# Mutating a minibinder against the galactitol-specific EIIB component

The target is the galactitol-specific EIIB component of the bacterial phosphotransferase system (PTS), which couples sugar uptake to phosphorylation. The site considered here spans helices and neighboring loops and mixes nonpolar, polar and acidic residues.

Target sequence: MKRKIIVACGGAVATSTMAAEEIKELCQNHNIPVELIQCRVNEIETYMDGVHLICTTAKVDRSFGDIPLVHGMPFISGIGIEALQNKILTILQG

The starting design is a helical minibinder of 74 residues: SIEEIFEREAKGIKGVVISDTGISEEIFERIAEIVRKKFIEEVKRLGEENYKIPLKNMRREVQRLIREYVERNQ

Every structure and every shift in binding described here comes from computation, not measurement. The starting design has no reliable predicted position on the target. Each mutant is a version of the binder, made from the best design so far and compared with it.

## Lysine 38 to arginine

What is changing lysine 38 to arginine likely to do to binding? Likely nothing. This mutation in the binder's second helix keeps the positive charge, and neither version can be placed reliably on the target. Lys38 stays.

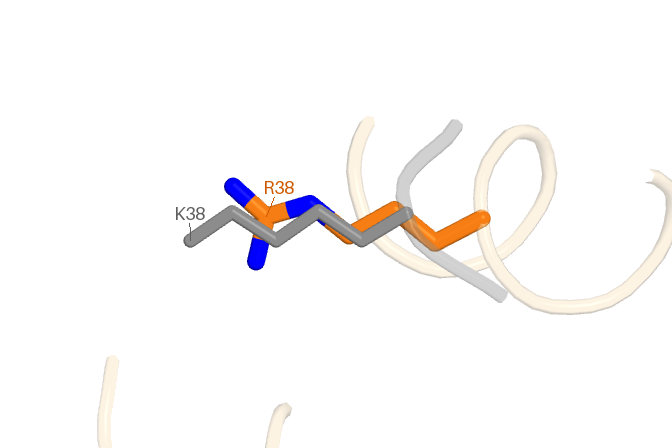
Lysine 38 to arginine, with the old side chain gray and the new one orange; target residues, blue in close-ups, are too distant to appear here. These views use one predicted model apiece and draw its polar contacts as dashes; a bond that most other predictions lack is treated as absent in the text.

## Isoleucine 13 to leucine

After changing isoleucine 13 to leucine, is the binder predicted to bind more or less avidly? Less avidly, it seems. The mutation moves a side-chain branch in the first helix, but without a trustworthy placement for either version, contacts cannot explain the loss. Ile13 stays.

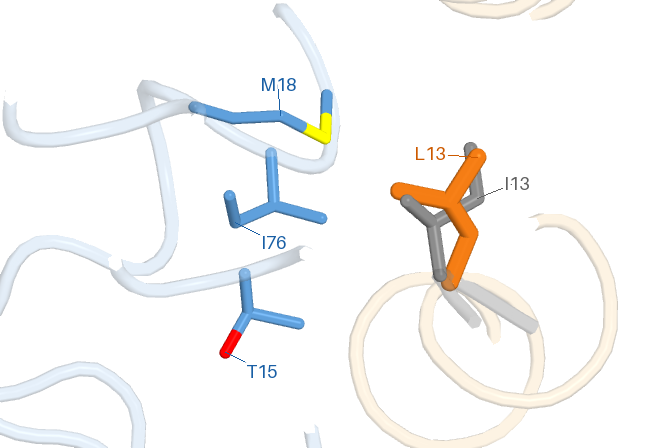
Isoleucine 13 to leucine, with target Thr15, Met18 and Ile76.

## Valine 16 to glutamine, aspartate 20 to leucine, glutamine 63 to methionine, isoleucine 66 to tyrosine

True or false: this mutant is predicted to bind less tightly than the best design so far. True. The mutations lie in the first and third helices. Placement remains uncertain, so no single one can be blamed, and all are dropped.

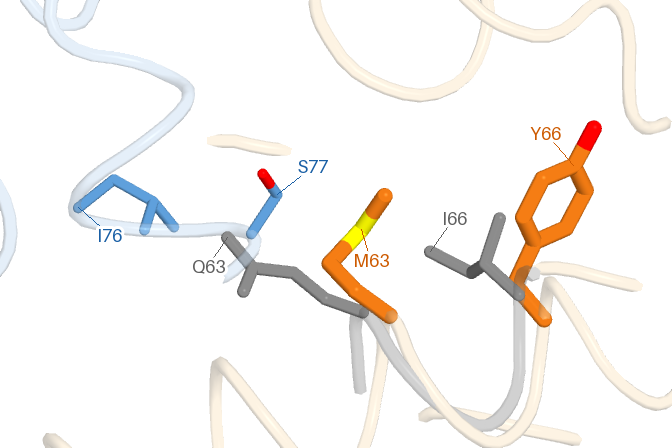
Glutamine 63 to methionine and isoleucine 66 to tyrosine, with target Ile76 and Ser77 and the old binder overlaid on the new pose.

## Aspartate 20 to histidine

Would you estimate that changing aspartate 20 to histidine improves, impairs or maintains binding? It likely improves it. The binder now has a well-defined modelled position. His20, in the first helix, rests against target Met73, Pro74, Ser77 and Ile79 and hydrogen-bonds to that serine. A ring that can remain neutral probably suits this largely nonpolar patch better than a carboxylate, which is costly to remove from water. His20 is carried forward.

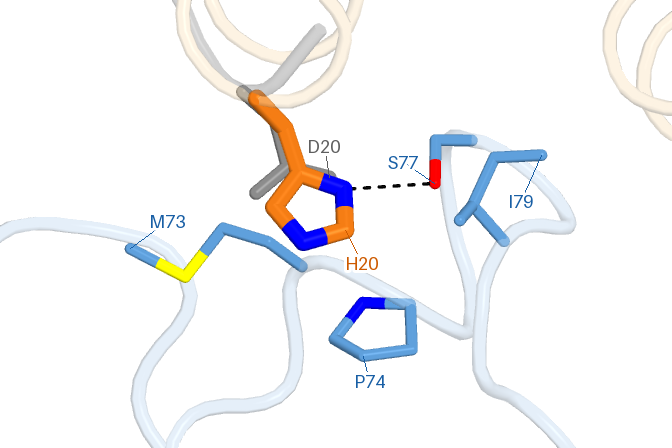
Aspartate 20 to histidine, with target Met73, Pro74, Ser77 and Ile79.

## Isoleucine 66 to threonine

What is changing isoleucine 66 to threonine likely to do to binding? It is predicted to enhance it greatly. Ile66, in the third helix, only grazes target Ser77, whereas Thr66 sits against it.

Elsewhere, binder Glu9 gains contact with target Ala14, and binder Ile13 trades target Ile76 for Met18. Binder Arg67 now lies against target Gly78 instead of hydrogen-bonding to its backbone. The smaller, more polar threonine may let the whole binder seat better. Thr66 is carried forward.

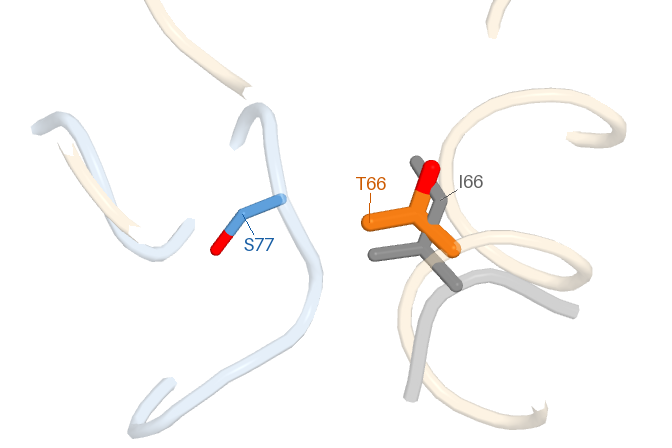
Isoleucine 66 to threonine, with target Ser77.

## Isoleucine 13 to valine, glutamine 63 to lysine, threonine 66 to asparagine, glutamate 71 to glycine

After these mutations, should the binder bind more or less avidly? Far less avidly, by prediction. Val13 leaves target Ala14 and Met18 for Ile76. Lys63 turns a hydrogen bond with target Glu22 into a salt bridge, Asn66 exchanges packing against target Ser77 for a hydrogen bond to its backbone, and Gly71 loses a faint touch on target Ile79.

Binder Glu9, Val17 and Arg60 also part from target Ala14, Ile76 and Glu25, respectively. The new polar bonds apparently cannot offset these losses, though each mutation's share is unknown. None is kept.

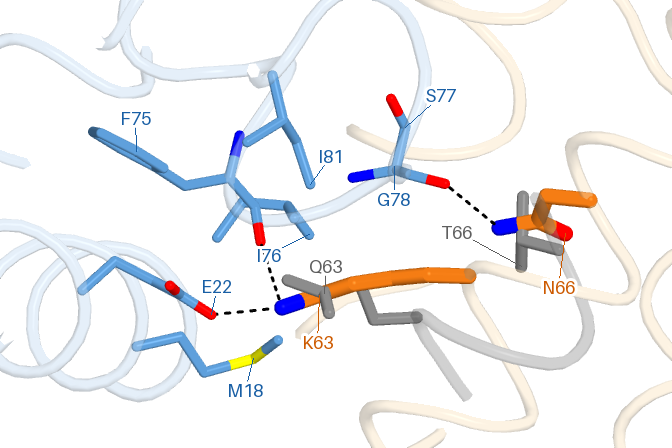
Glutamine 63 to lysine and threonine 66 to asparagine, with target residues including Glu22, Phe75 and Ser77.

## Glutamine 63 to lysine

True or false: changing only glutamine 63 to lysine loosens predicted binding. True. Gln63 hydrogen-bonds to target Glu22 and the backbone of Phe75. Lysine gains a salt bridge to Glu22 and contact with target Ile81, but gives up the backbone bond. Binder Glu9 and Arg60 again lose target Ala14 and Glu25. Fit seems to matter more here than opposite charge, and Gln63 stays.

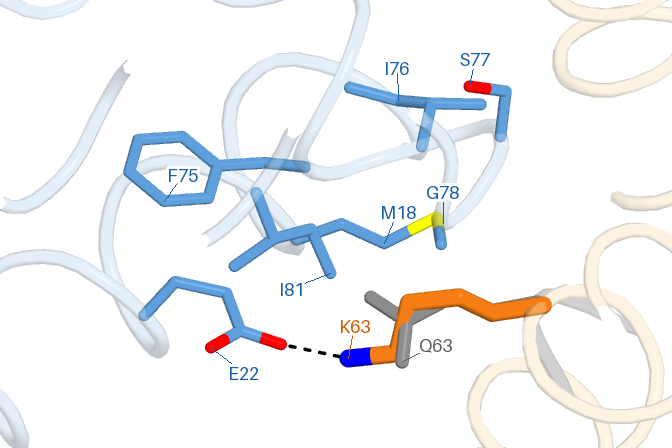
Glutamine 63 to lysine, with target residues including Glu22, Phe75 and Ile81.

## Glutamate 9 to glutamine, isoleucine 18 to leucine, serine 19 to glutamate, lysine 56 to phenylalanine

Do you expect these mutations together to improve, impair or maintain binding? They are predicted to improve it. Gln9 meets target Ala14 and Phe56 meets target Glu21, as their predecessors do, while binder positions 18 and 19 make no lasting contact before or after. Binder Arg60 gains a salt bridge to target Glu22, and binder Val17 loses target Ile76. The added bridge may help, but no individual mutation can take the credit. All are carried forward.

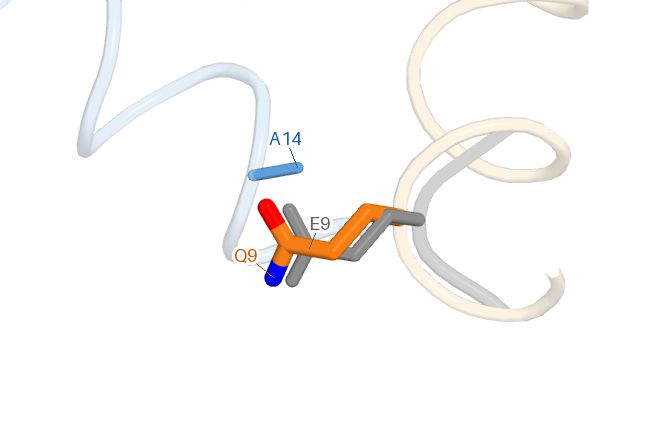
Glutamate 9 to glutamine, with target Ala14.

## Glutamine 63 to arginine

What is changing glutamine 63 to arginine likely to do to binding? It is expected to diminish it sharply. Arg63 keeps the hydrogen bond to the target's Phe75 backbone, forms a salt bridge with Glu22 and adds contact with Met18, Ile76 and Ser77. However, binder Gln9, Ile13 and Thr66 lose target Ala14, Met18 and Ser77, respectively. The larger side chain may win its contacts by displacing its neighbors. Gln63 stays.

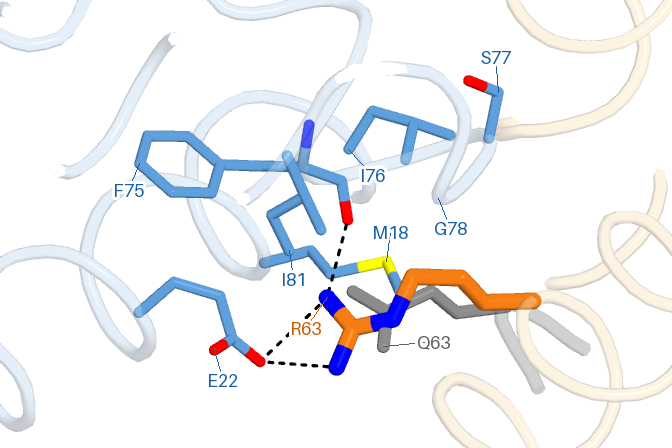
Glutamine 63 to arginine, with target residues including Met18, Glu22, Phe75 and Ser77.

## Arginine 60 to histidine, arginine 67 to glutamine, valine 70 to isoleucine, glutamate 71 to tryptophan

After these mutations, is modelled binding more or less avid? Much less avid, it seems. In the best design so far, Arg60 forms salt bridges with target Glu22 and Glu25, and Arg67 with target Glu82. Val70 leans on target Ile79, which binder Glu71 just brushes. The mutant cannot be placed reliably. Losing the arginines is a plausible cause, but the mutations are not separated here, and all are dropped.

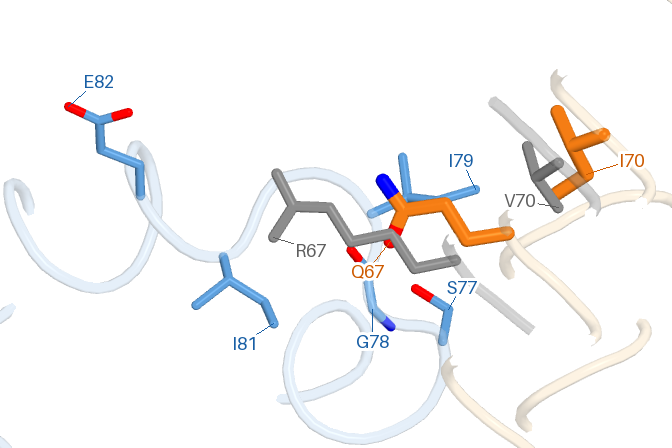
Arginine 67 to glutamine and valine 70 to isoleucine, with target residues including Ser77, Ile79 and Glu82.

## Glutamine 63 to phenylalanine

True or false: changing glutamine 63 to phenylalanine weakens predicted binding. True, and by a wide margin. The mutant has no dependable position on the target. A bulky ring cannot reproduce glutamine's hydrogen bonds to target Glu22 and the Phe75 backbone, which may explain the loss. Gln63 stays.

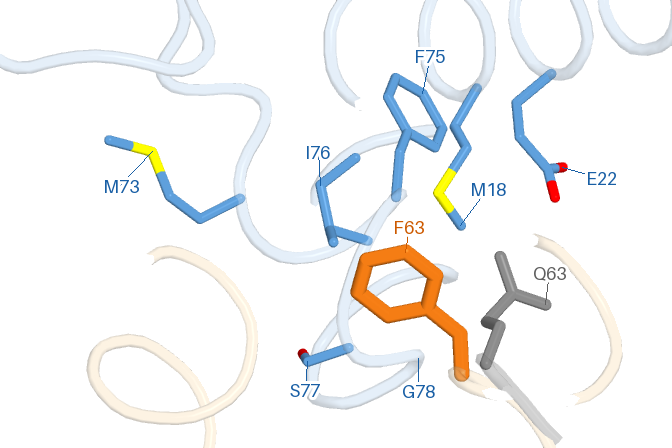
Glutamine 63 to phenylalanine, overlaid on the earlier design's pose, with target residues including Met18, Glu22 and Phe75.

## Isoleucine 13 to threonine

Would you estimate that changing isoleucine 13 to threonine improves, impairs or maintains binding? It is predicted to impair it severely. Ile13 lies against target Ala14 and Met18, whereas Thr13 keeps Met18 but trades Ala14 for Ile76. Despite some new contacts elsewhere, binder Gln9 loses target Ala14, and binder Thr66 and Arg67 lose their links to target Ser77. Threonine is probably too small and polar to hold this patch. Ile13 stays.

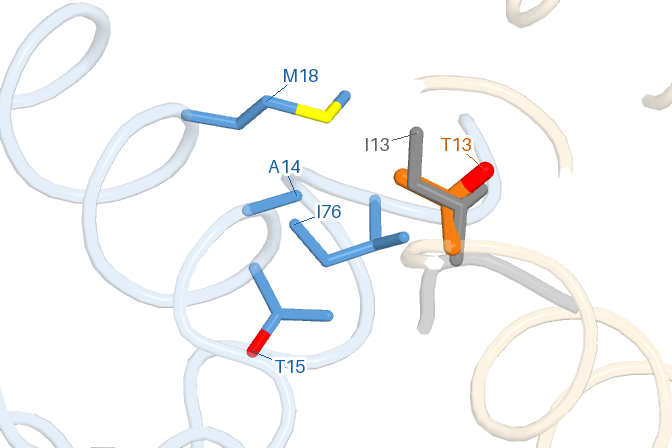
Isoleucine 13 to threonine, with target Ala14, Thr15, Met18 and Ile76.

## Isoleucine 13 to lysine

What is changing isoleucine 13 to lysine likely to do to binding? It is predicted to diminish it greatly, and the binder's placement becomes uncertain. Lysine would bring a charge to where isoleucine meets the target's nonpolar Ala14 and Met18, presumably a poor match. Ile13 stays.

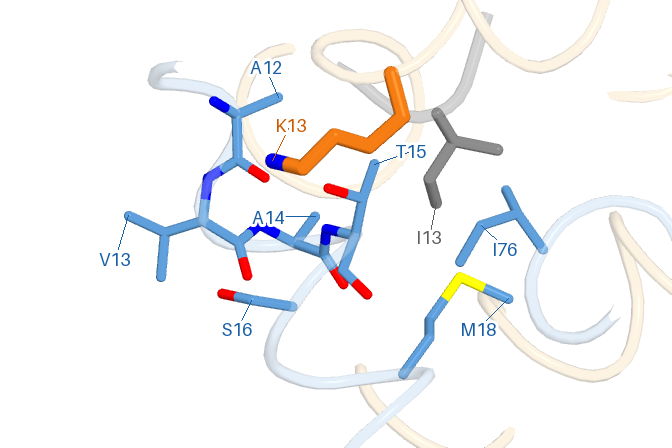
Isoleucine 13 to lysine, overlaid on the earlier design's pose, with target residues including Ala14, Met18 and Ile76.

## Arginine 67 to asparagine

After changing arginine 67 to asparagine, is the binder expected to bind more or less avidly? Far less avidly. Arg67 runs along target Gly78 and Ile79 and forms a salt bridge with Glu82, while its backbone hydrogen-bonds to that of target Ser77. The mutant cannot be positioned with confidence. Short, neutral asparagine cannot form the bridge and probably offers less packing. Arg67 stays.

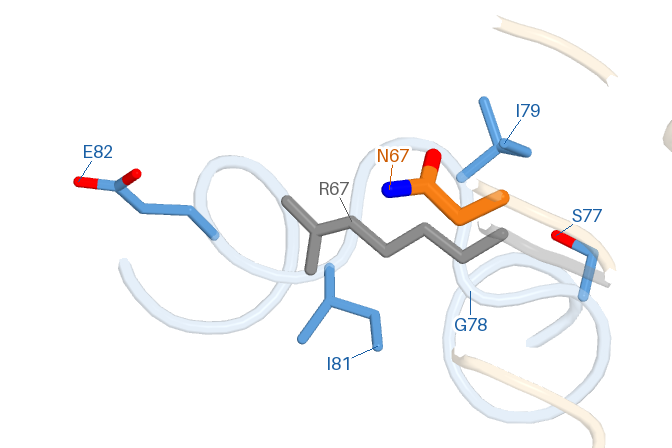
Arginine 67 to asparagine, with target residues including Gly78, Ile79 and Glu82.

## Arginine 60 to lysine

True or false: changing arginine 60 to lysine loosens predicted binding. False; it is roughly equal. Lys60 keeps the salt bridge to target Glu22 but not the one to Glu25, which suggests that the latter is dispensable. With no gain from the mutation, Arg60 stays.

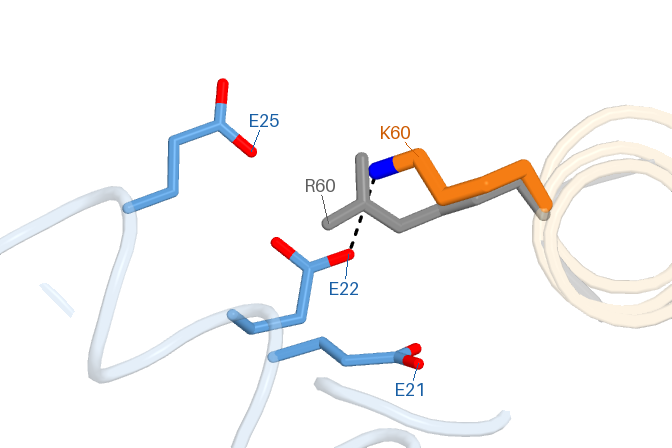
Arginine 60 to lysine, with target Glu21, Glu22 and Glu25.

## Glutamine 9 to valine

Do you expect changing glutamine 9 to valine to improve, impair or maintain binding? It is predicted to impair it greatly. Gln9 rests on target Ala14, which Val9 hardly reaches. Binder Ile13 also loses that alanine, and binder Arg67 loses its backbone bond to target Ser77. New contacts, including a salt bridge from binder Glu19 to target Lys59, do not compensate. Valine may be too short, and its branching is less favorable in a helix. Gln9 stays.

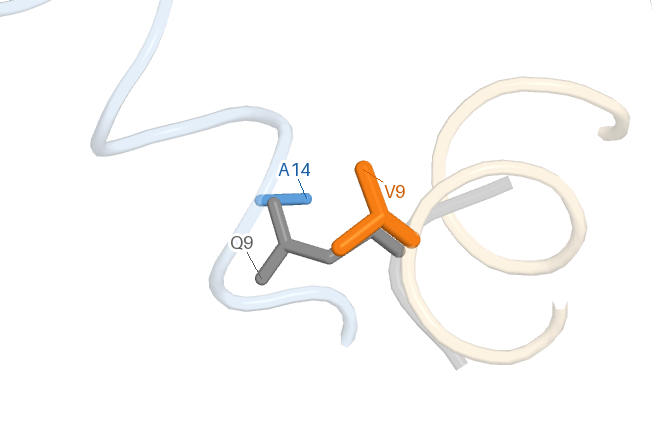
Glutamine 9 to valine, with target Ala14.

## The resulting design

The best design overall is: SIEEIFERQAKGIKGVVLEHTGISEEIFERIAEIVRKKFIEEVKRLGEENYKIPLFNMRREVQRLTREYVERNQ

It carries aspartate 20 to histidine and isoleucine 66 to threonine, plus the group of glutamate 9 to glutamine, isoleucine 18 to leucine, serine 19 to glutamate and lysine 56 to phenylalanine. It is predicted to bind far better than the starting design, through a confidently modelled interface on its first and third helices.

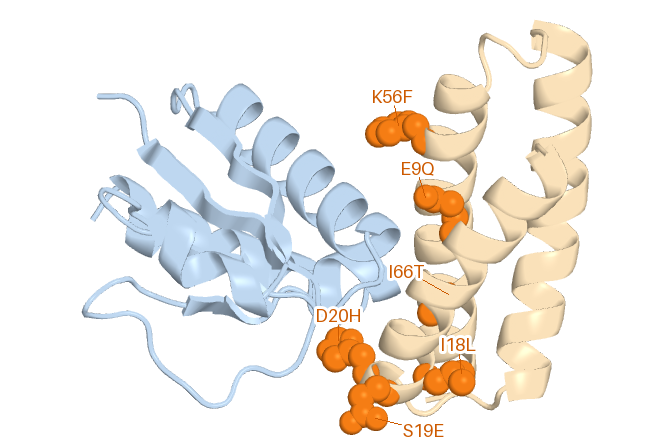
The whole final complex, with the target pale blue, the binder pale orange and side chains that differ from the start as orange spheres.

## What this target wants from a binder

Along the binder's first helix, the predictions favor close packing against a mostly nonpolar surface. Position 9 does better with glutamine than valine beside target Ala14. Position 13, on target Ala14 and Met18, favors isoleucine over threonine or lysine, and even over leucine in the starting design. Position 20 favors histidine, which both packs and hydrogen-bonds around target Ser77. Binder Val16, never mutated alone, covers target Thr15, Met73 and Ile76.

Along the third helix, the predictions favor polar side chains of the right reach: arginine or lysine at 60 for target Glu22, glutamine at 63 for target Glu22 and the Phe75 backbone, compact threonine at 66 against target Ser77, and arginine at 67 for target Glu82. Binder Phe56 and Arg59 beside target Glu21, and binder Val70 on target Ile79, complete the interface, though their separate contributions are untested.

The predictions argue against positive charge or bulk at 63, polarity at 13 and a short, neutral side chain at 67. They also warn against adding a salt bridge at the expense of existing packing, especially around target Ala14.